Designing a minibinder against a wheat dirigent protein

How can a small helical protein grip a surface that is partly greasy and partly charged? The target is a dirigent protein from wheat (Triticum), possibly a single domain of it. Its binding site mixes aromatic and aliphatic side chains with acidic and basic ones across strands and loops, so a binder must cover nonpolar surface without stranding polar groups.

Target sequence: MAAVPPNVEVSIVPAPTTYRKTILRNLWLGRTGDDTQKSLLEVAKFGHYVVVNWTVFEGEGNGAKLVARGQGSTIGAGSWISTYVIVFVDGRCWFKGSTLQVMGNALGVNGQLAVTGGTGEFALASGIIKVDFDKLTGVDHLTVEVYTPVFLGPCYAAAEN

Starting binder, 63 residues: MTEEEYEKLKKELDEYIAKNFSPEDVEFLRKYFKDNPEMLDFEDLTLEDFKKMAENLVKKHKQ

Predicted starting complex, target first:
């Protein structure tokens, strides 16, 4: 077995003992404003490429507040596959500037998207986004359920102490 | 749904839009569905569902 090269640092850290569960409710995805969704390659279904820059509001109507944007793509690949980053923009949130990385087929299968990662306050995140689409209104209602590990060991503190 | 079924439905719904909305609203709805192609790919989408979706989109756009 080869030794670890001198330019590589390896450490062993304790497994997480708990997870912070964050649930975001009453979220509404917007696709009708300027610069929210645009086809770049329009073909029938397979190969259709759409750039997305969705709005995410908390609440509906006049009291609704923009809390995030969903930025990425939706591609016709036999089904519609969305891959995007949710970027939190609301200064009232302790996770403003943090992101969630998201992938899935929300409209056609199970009404769920996977949270495959995150940044900032959501570093090392995993989870799901439940999508309820109302065909009568054309509106997506989202519930985010995300888990971030809580490490009780000195993985960060070792670098400072 | 298949590519062929999707294309047939898309054409039927576009014809419905052209016949039932003002020219300004037709332009908006056509742009919307061009830019949101996944919104037509529901297994159980009926014409009545589509009619309501289109009406709600126009109403929200003009609020």
């Amino acid at each position: 077995m080869a030794a670890v090269p001198p330019n590589v640092e390896v450490s062993i850290v304790p497994a997480p003992t708990t997870y912070r569960k964050t649930i975001l409710r009453n979220l509404w995805l917007g696709r009708t404003g300027d610069d929210t969704q645009k086809s770049l390659l329009e073909v029938a279904k397979f190969g259709h490429y759409v750039v997305v820059n969705w709005t995410v509001f908390e609440g509906e109507g006049n009291g609704a507040k923009l809390v995030a944007r969903g930025q990425g793509s939706t591609i016709g690949a036999g089904s519609w596959i969305s891959t995007y980053v949710i970027v939190f923009v609301d200064g009232r949130c302790w996770f403003k500037g943090s992101t969630l990385q998201v992938m899935g087929n929300a409209l056609g299968v199970n009404g769920q998207l996977a949270v495959t990662g995150g940044t900032g306050e959501f570093a090392l995140a995993s989870g799901i986004i439940k999508v309820d689409f109302d065909k009568l209104t054309g509106v997506d209602h989202l519930t985010v359920e995300v888990y971030t590990p809580v490490f009780l060991g000195p993985c960060y503190a070792a670098a400072e102490n | 749904m298949t590519e062929e079924e999707y294309e047939k439905l898309k054409k039927e719904l576009d014809e419905y839009i052209a016949k039932n909305f003002s020219p300004e609203d037709v332009e908006f709805l056509r742009k919307y569905f061009k830019d949101n192609p996944e919104m037509l790919d529901f297994e159980d989408l009926t014409l009545e569902d589509f009619k309501k979706m289109a009406e709600n989109l126009v109403k929200k756009h003009k609020q």

All structures and outcomes here are computed predictions, with no measured affinities behind them. Each candidate carries one or more binder mutations and is compared with the current lead, which at first is the starting binder.

What happens when K10E reverses a charge in the binder's first helix?

Result: The candidate scores far below the lead. K10 forms a salt bridge with target E42, whereas with E10 the binder cannot be placed reliably. Setting one acid against another probably turns attraction into repulsion.

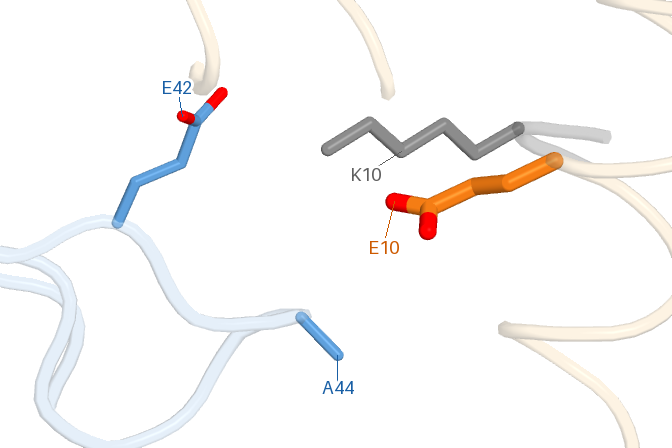
K10E near target E42 and A44, with the old side chain in gray, the new one in orange and target residues in blue. Only one of the repeated predictions is pictured each time, with dashes for its possible hydrogen bonds; a bond that most other predictions lack is treated as absent in the text.

How does K34R, an exchange of basic residues in helix 2, fare?

Result: It is predicted to be neutral and is not kept. K34 lies against target E42 and hydrogen-bonds through its backbone to target S39. Arginine preserves both, adding a salt bridge to E42 and a backbone bond to target H48. Exposed salt bridges compete with water, which may explain the lack of gain.

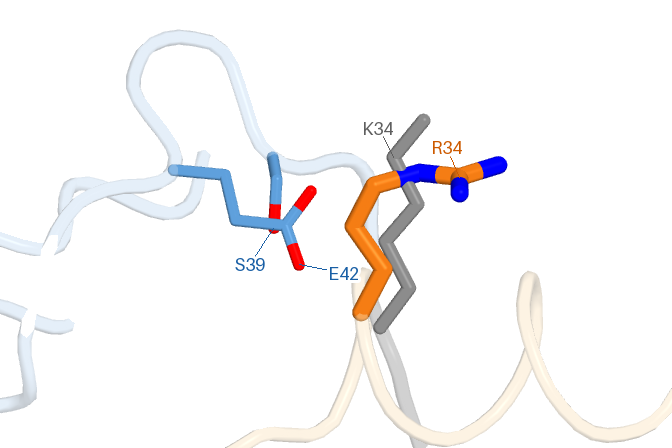
K34R with target S39 and E42.

What does a branched side chain do in helix 3, with M39I?

Result: The mutation is predicted to improve binding and enters the lead. Methionine touches target F133 and G138, isoleucine only F133. Elsewhere, binder N36, E38 and F42 gain contacts with target R31, T74 and A106, respectively, while others disappear, including binder D44's salt bridge to target K135. The stiffer side chain may help seat its neighbors.

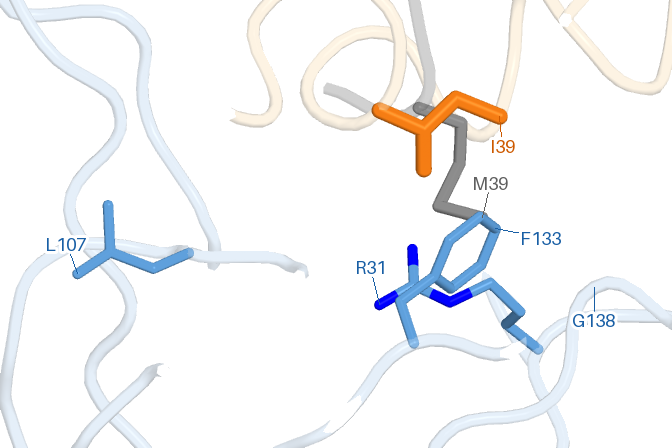
M39I with target R31, L107, F133 and G138.

And N36T, in the loop just before helix 3?

Result: This candidate scores above the lead and replaces it. Asparagine hydrogen-bonds to target R31 and Q37; threonine keeps the Q37 bond and simply rests against R31. Binder E38 loses its bond to Q37, but binder K31, K34 and D35 gain hydrogen bonds to the target's Q37 backbone, H48 and S39, respectively. Threonine may settle the turn against these strands.

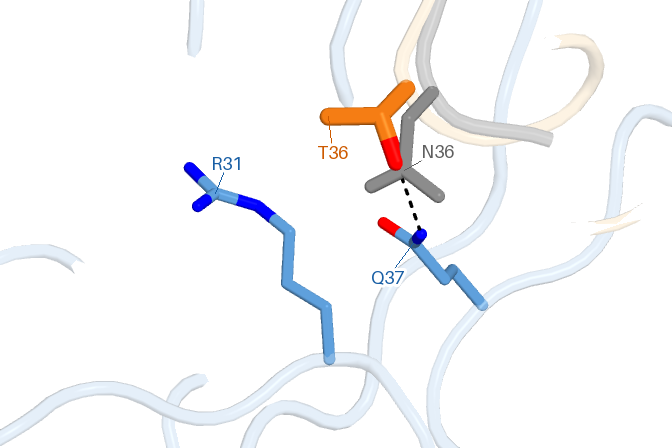
N36T with target R31 and Q37.

Does L45M, in the loop after helix 3, make a difference?

Result: The prediction barely moves, so leucine stays. Both side chains lie against target F133 and K135, suggesting that either hydrophobic shape can cover the ring and the lysine's hydrocarbon stem.

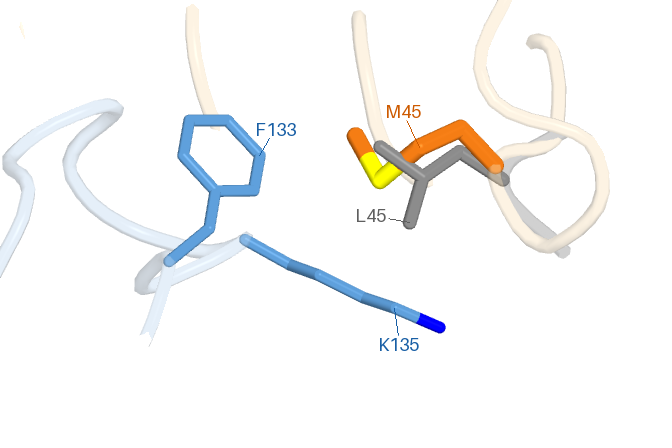
L45M with target F133 and K135.

What about K60R, near the end of helix 4?

Result: The candidate scores level with the lead and is set aside. Lysine only grazes target V139, while arginine reaches target T137 and hydrogen-bonds to its backbone. A new bond at the rim of the interface seems to add little.

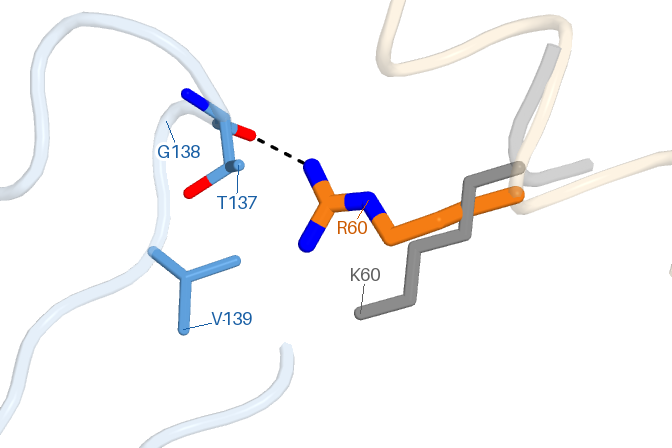
K60R with target T137, G138 and V139.

What follows when Y32F removes a hydroxyl from helix 2?

Result: The mutation is predicted to be beneficial and is carried forward. Tyrosine touches target T32 and hydrogen-bonds to the backbone of target G138. Phenylalanine gives up that bond and lies against target R31 as well as T32, while binder F42 and D44 gain contacts with target V109. The improved fit may outweigh the lost bond.

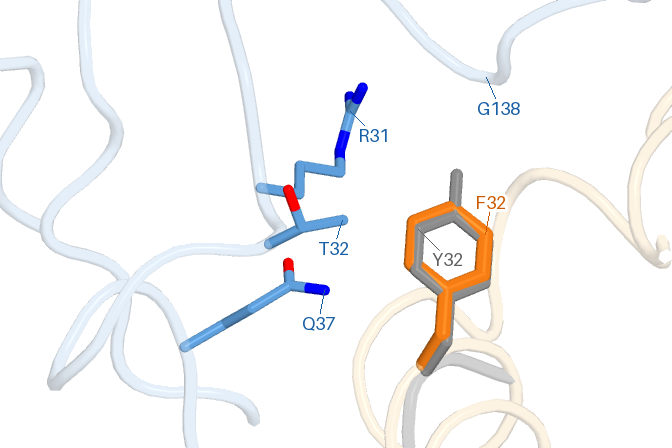
Y32F with target R31, T32, Q37 and G138.

How does D41N, which turns an acid into an amide in helix 3, compare?

Result: It is predicted to impair binding severely and is dropped. D41 forms a salt bridge with target K45 and a hydrogen bond with target W80. Asparagine finds other hydrogen bonds, to target H48 and the backbone of target V43 and K45, but the binder shifts and its M1 and E3 lose contact with K45. Since the side chains are similar in size, the charge probably holds the pose.

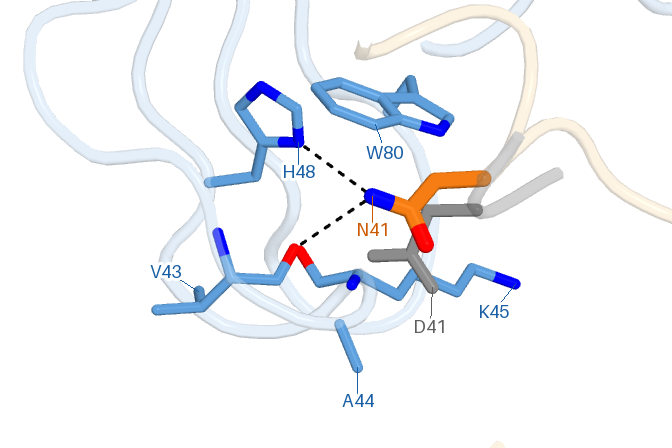
D41N, with the old binder laid onto the new pose, beside target V43, A44, K45, H48 and W80.

What is the effect of placing an acid in helix 4 with M53D?

Result: The candidate falls far below the lead. Methionine nestles against target F133, K135 and G138; with aspartate, no dependable binding arrangement emerges. Despite the nearby lysine, burying a short, charged side chain here is probably too costly.

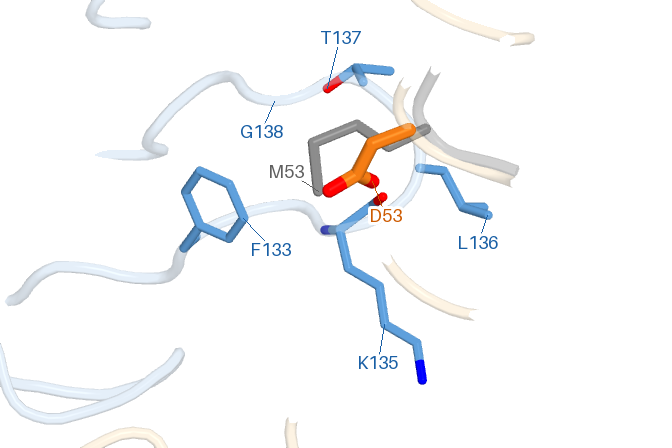
M53D, with the variant laid onto the earlier design's pose, beside target F133, K135, L136, T137 and G138.

How do F32L and K34R in helix 2 combine with F42M in the loop after helix 3?

Result: Together they are predicted to be deleterious, and none is kept. Leucine retains the contacts with target R31 and T32, and arginine again forms a salt bridge with target E42. Binder F42 spans target A106, L107, G108, V109 and F133, but methionine misses A106 and L107, and binder D44 loses its bond to the V109 backbone. The missing ring is a plausible cause, though it is not tested alone.

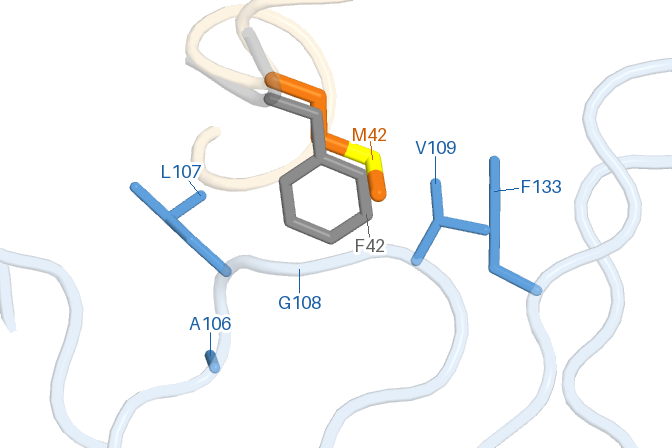
F42M with target A106, L107, G108, V109 and F133.

What comes of E3K and E7Q in helix 1, together with M53L in helix 4?

Result: The trio scores above the lead, and all three mutations are adopted. K3 trades glutamate's contacts with target K45, including a backbone hydrogen bond, for packing on target A44. Q7 also rests on A44, which E7 only brushed. L53 touches target T137 instead of F133, K135 and G138, and unlike aspartate it remains nonpolar. These contacts do not clearly explain the gain, and no single mutation can take the credit.

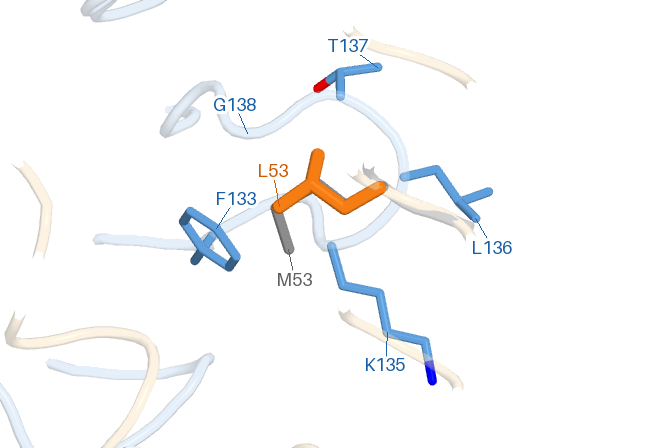
M53L with target F133, K135, L136, T137 and G138.

What if three aromatic positions change at once, with Y6I in helix 1, F28Y in helix 2 and F42V in the loop?

Result: This combination is predicted to impair binding and is discarded. I6 keeps tyrosine's contact with target K45 but misses target W80. Position 28 only skims target T32 with either residue. V42 scarcely reaches target G108, leaving the rest of phenylalanine's patch, and binder D44 again loses its bond to target V109. Reduced aromatic packing at position 6, 42 or both could be responsible.

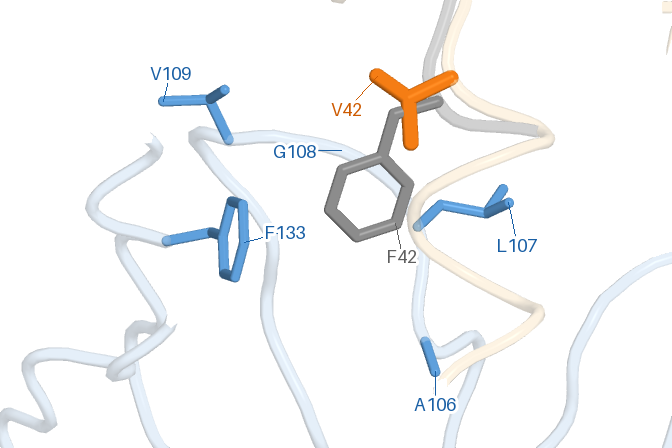
F42V with target A106, L107, G108, V109 and F133.

How does the charge reversal E38K in helix 3 turn out?

Result: It is predicted to be neutral, so glutamate remains. E38 forms a salt bridge with target R31 and touches target T74, W80 and A106. Lysine keeps the W80 packing but puts a positive charge near R31. The contacts do not explain this tolerance, but the salt bridge appears dispensable.

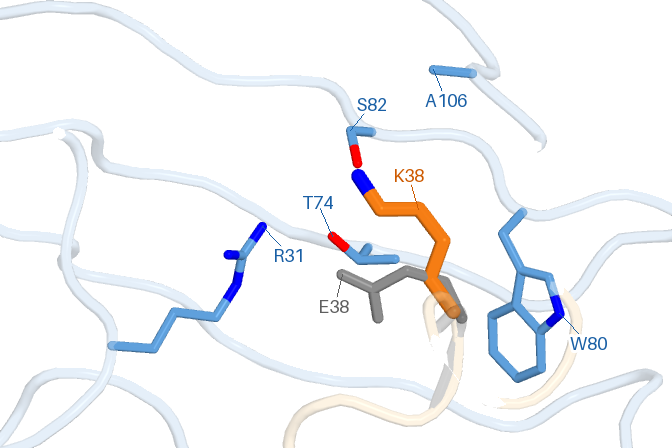
E38K with target R31, T74, W80, S82 and A106.

What does removing a charge from helix 2 with K34Q do?

Result: The candidate scores about the same as the lead, which stands. Glutamine preserves lysine's backbone bonds to target S39 and H48 and its packing on S39 and E42, and adds a hydrogen bond to E42. With lysine, arginine and glutamine performing alike, the backbone may matter more than the charge.

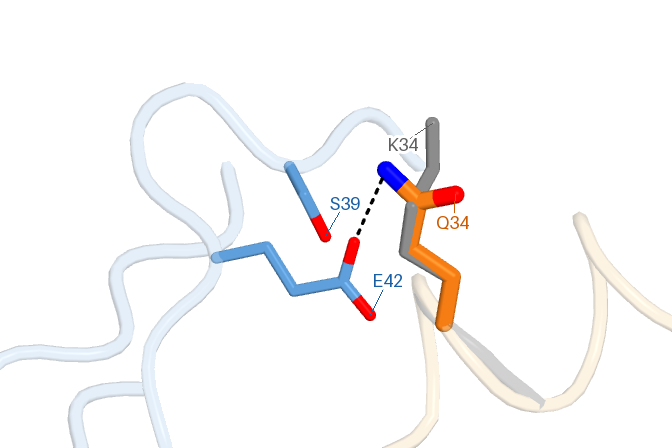
K34Q with target S39 and E42.

How does the binder respond to K34L in helix 2, D41M in helix 3 and L45K in the following loop?

Result: The set is predicted to be strongly deleterious and is not kept. No trustworthy complex emerges, so only the old contacts are known: binder K34 with target S39, E42 and H48, binder D41 with target K45 and W80, and binder L45 with target V109, F133 and K135. Given D41N, losing that acid may be enough, though a lysine on a hydrophobic patch could also hurt.

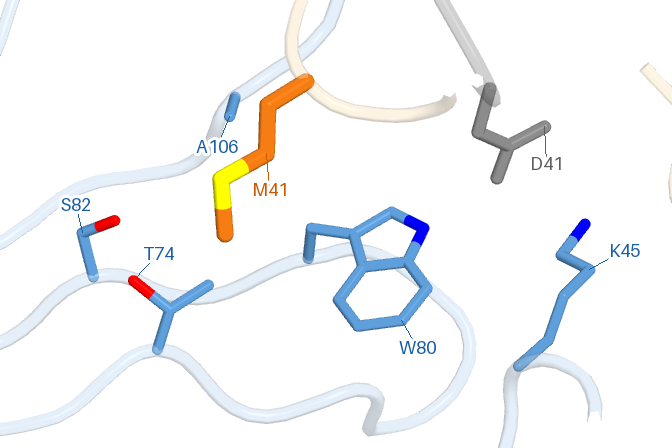
D41M, with the variant laid onto the earlier design's pose, beside target K45, T74, W80, S82 and A106.

What about T2K at the N-terminus, P37V at the start of helix 3 and D44L in the loop beyond it?

Result: The candidate scores far below the lead and is dropped. T2 just grazes target K45, and K2 finds no stable partner. V37 retains proline's packing on target H48, V50 and W80 and adds target T74 and a backbone bond to W80. L44 touches target L107 and G108 but lacks aspartate's bond to the target V109 backbone. Binder M1 and Y6 also lose contacts. Losing proline's rigidity or the loop hydrogen bond may contribute, but the effects cannot be separated.

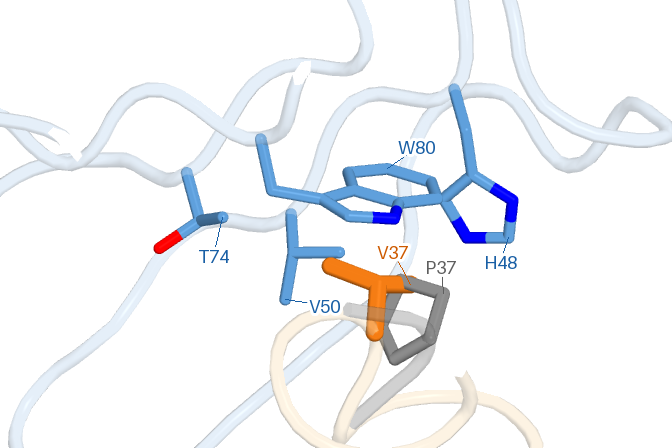
P37V with target H48, V50, T74 and W80.

The best design overall carries E3K, E7Q, Y32F, N36T, M39I and M53L. It scores far above the starting binder, and its interface is predicted with confidence.

Final sequence: MTKEEYQKLKKELDEYIAKNFSPEDVEFLRKFFKDTPEILDFEDLTLEDFKKLAENLVKKHKQ

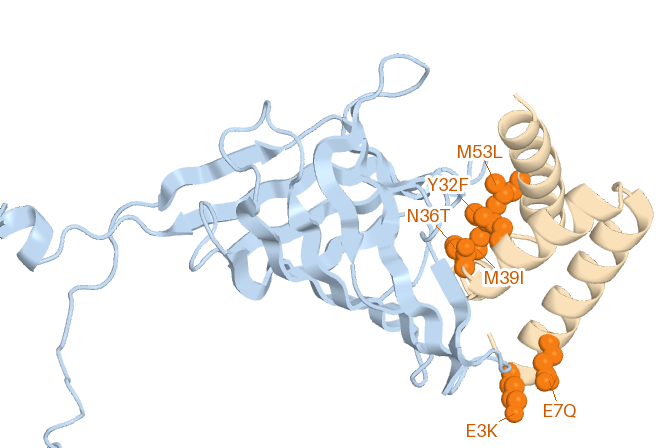
The final complex, with the target in pale blue, the binder in pale orange and side chains that differ from the start as orange spheres.

What, then, does this target want? The predictions favor a lysine at binder position 10 facing target E42, and an aspartate at 41 beside target K45 and W80. Around these anchors, single mutations support phenylalanine at 32 against target R31 and T32, threonine at 36 by target Q37, and isoleucine at 39 on target F133. Position 53 appears to need a nonpolar side chain.

With less certainty, because the evidence comes from combined mutations, they favor keeping binder F42 across target A106 to V109 and F133, binder Y6 and P37 on target W80, and binder D44 at the target V109 backbone. Binder positions 34, 38 and 60 tolerate the polar alternatives tried, and 45 accepts leucine or methionine.

The predictions argue against reversing the charge at 10, neutralizing 41, putting an acid at 53 and, more tentatively, giving up the ring at 42. They also show that an extra hydrogen bond or salt bridge need not improve a design.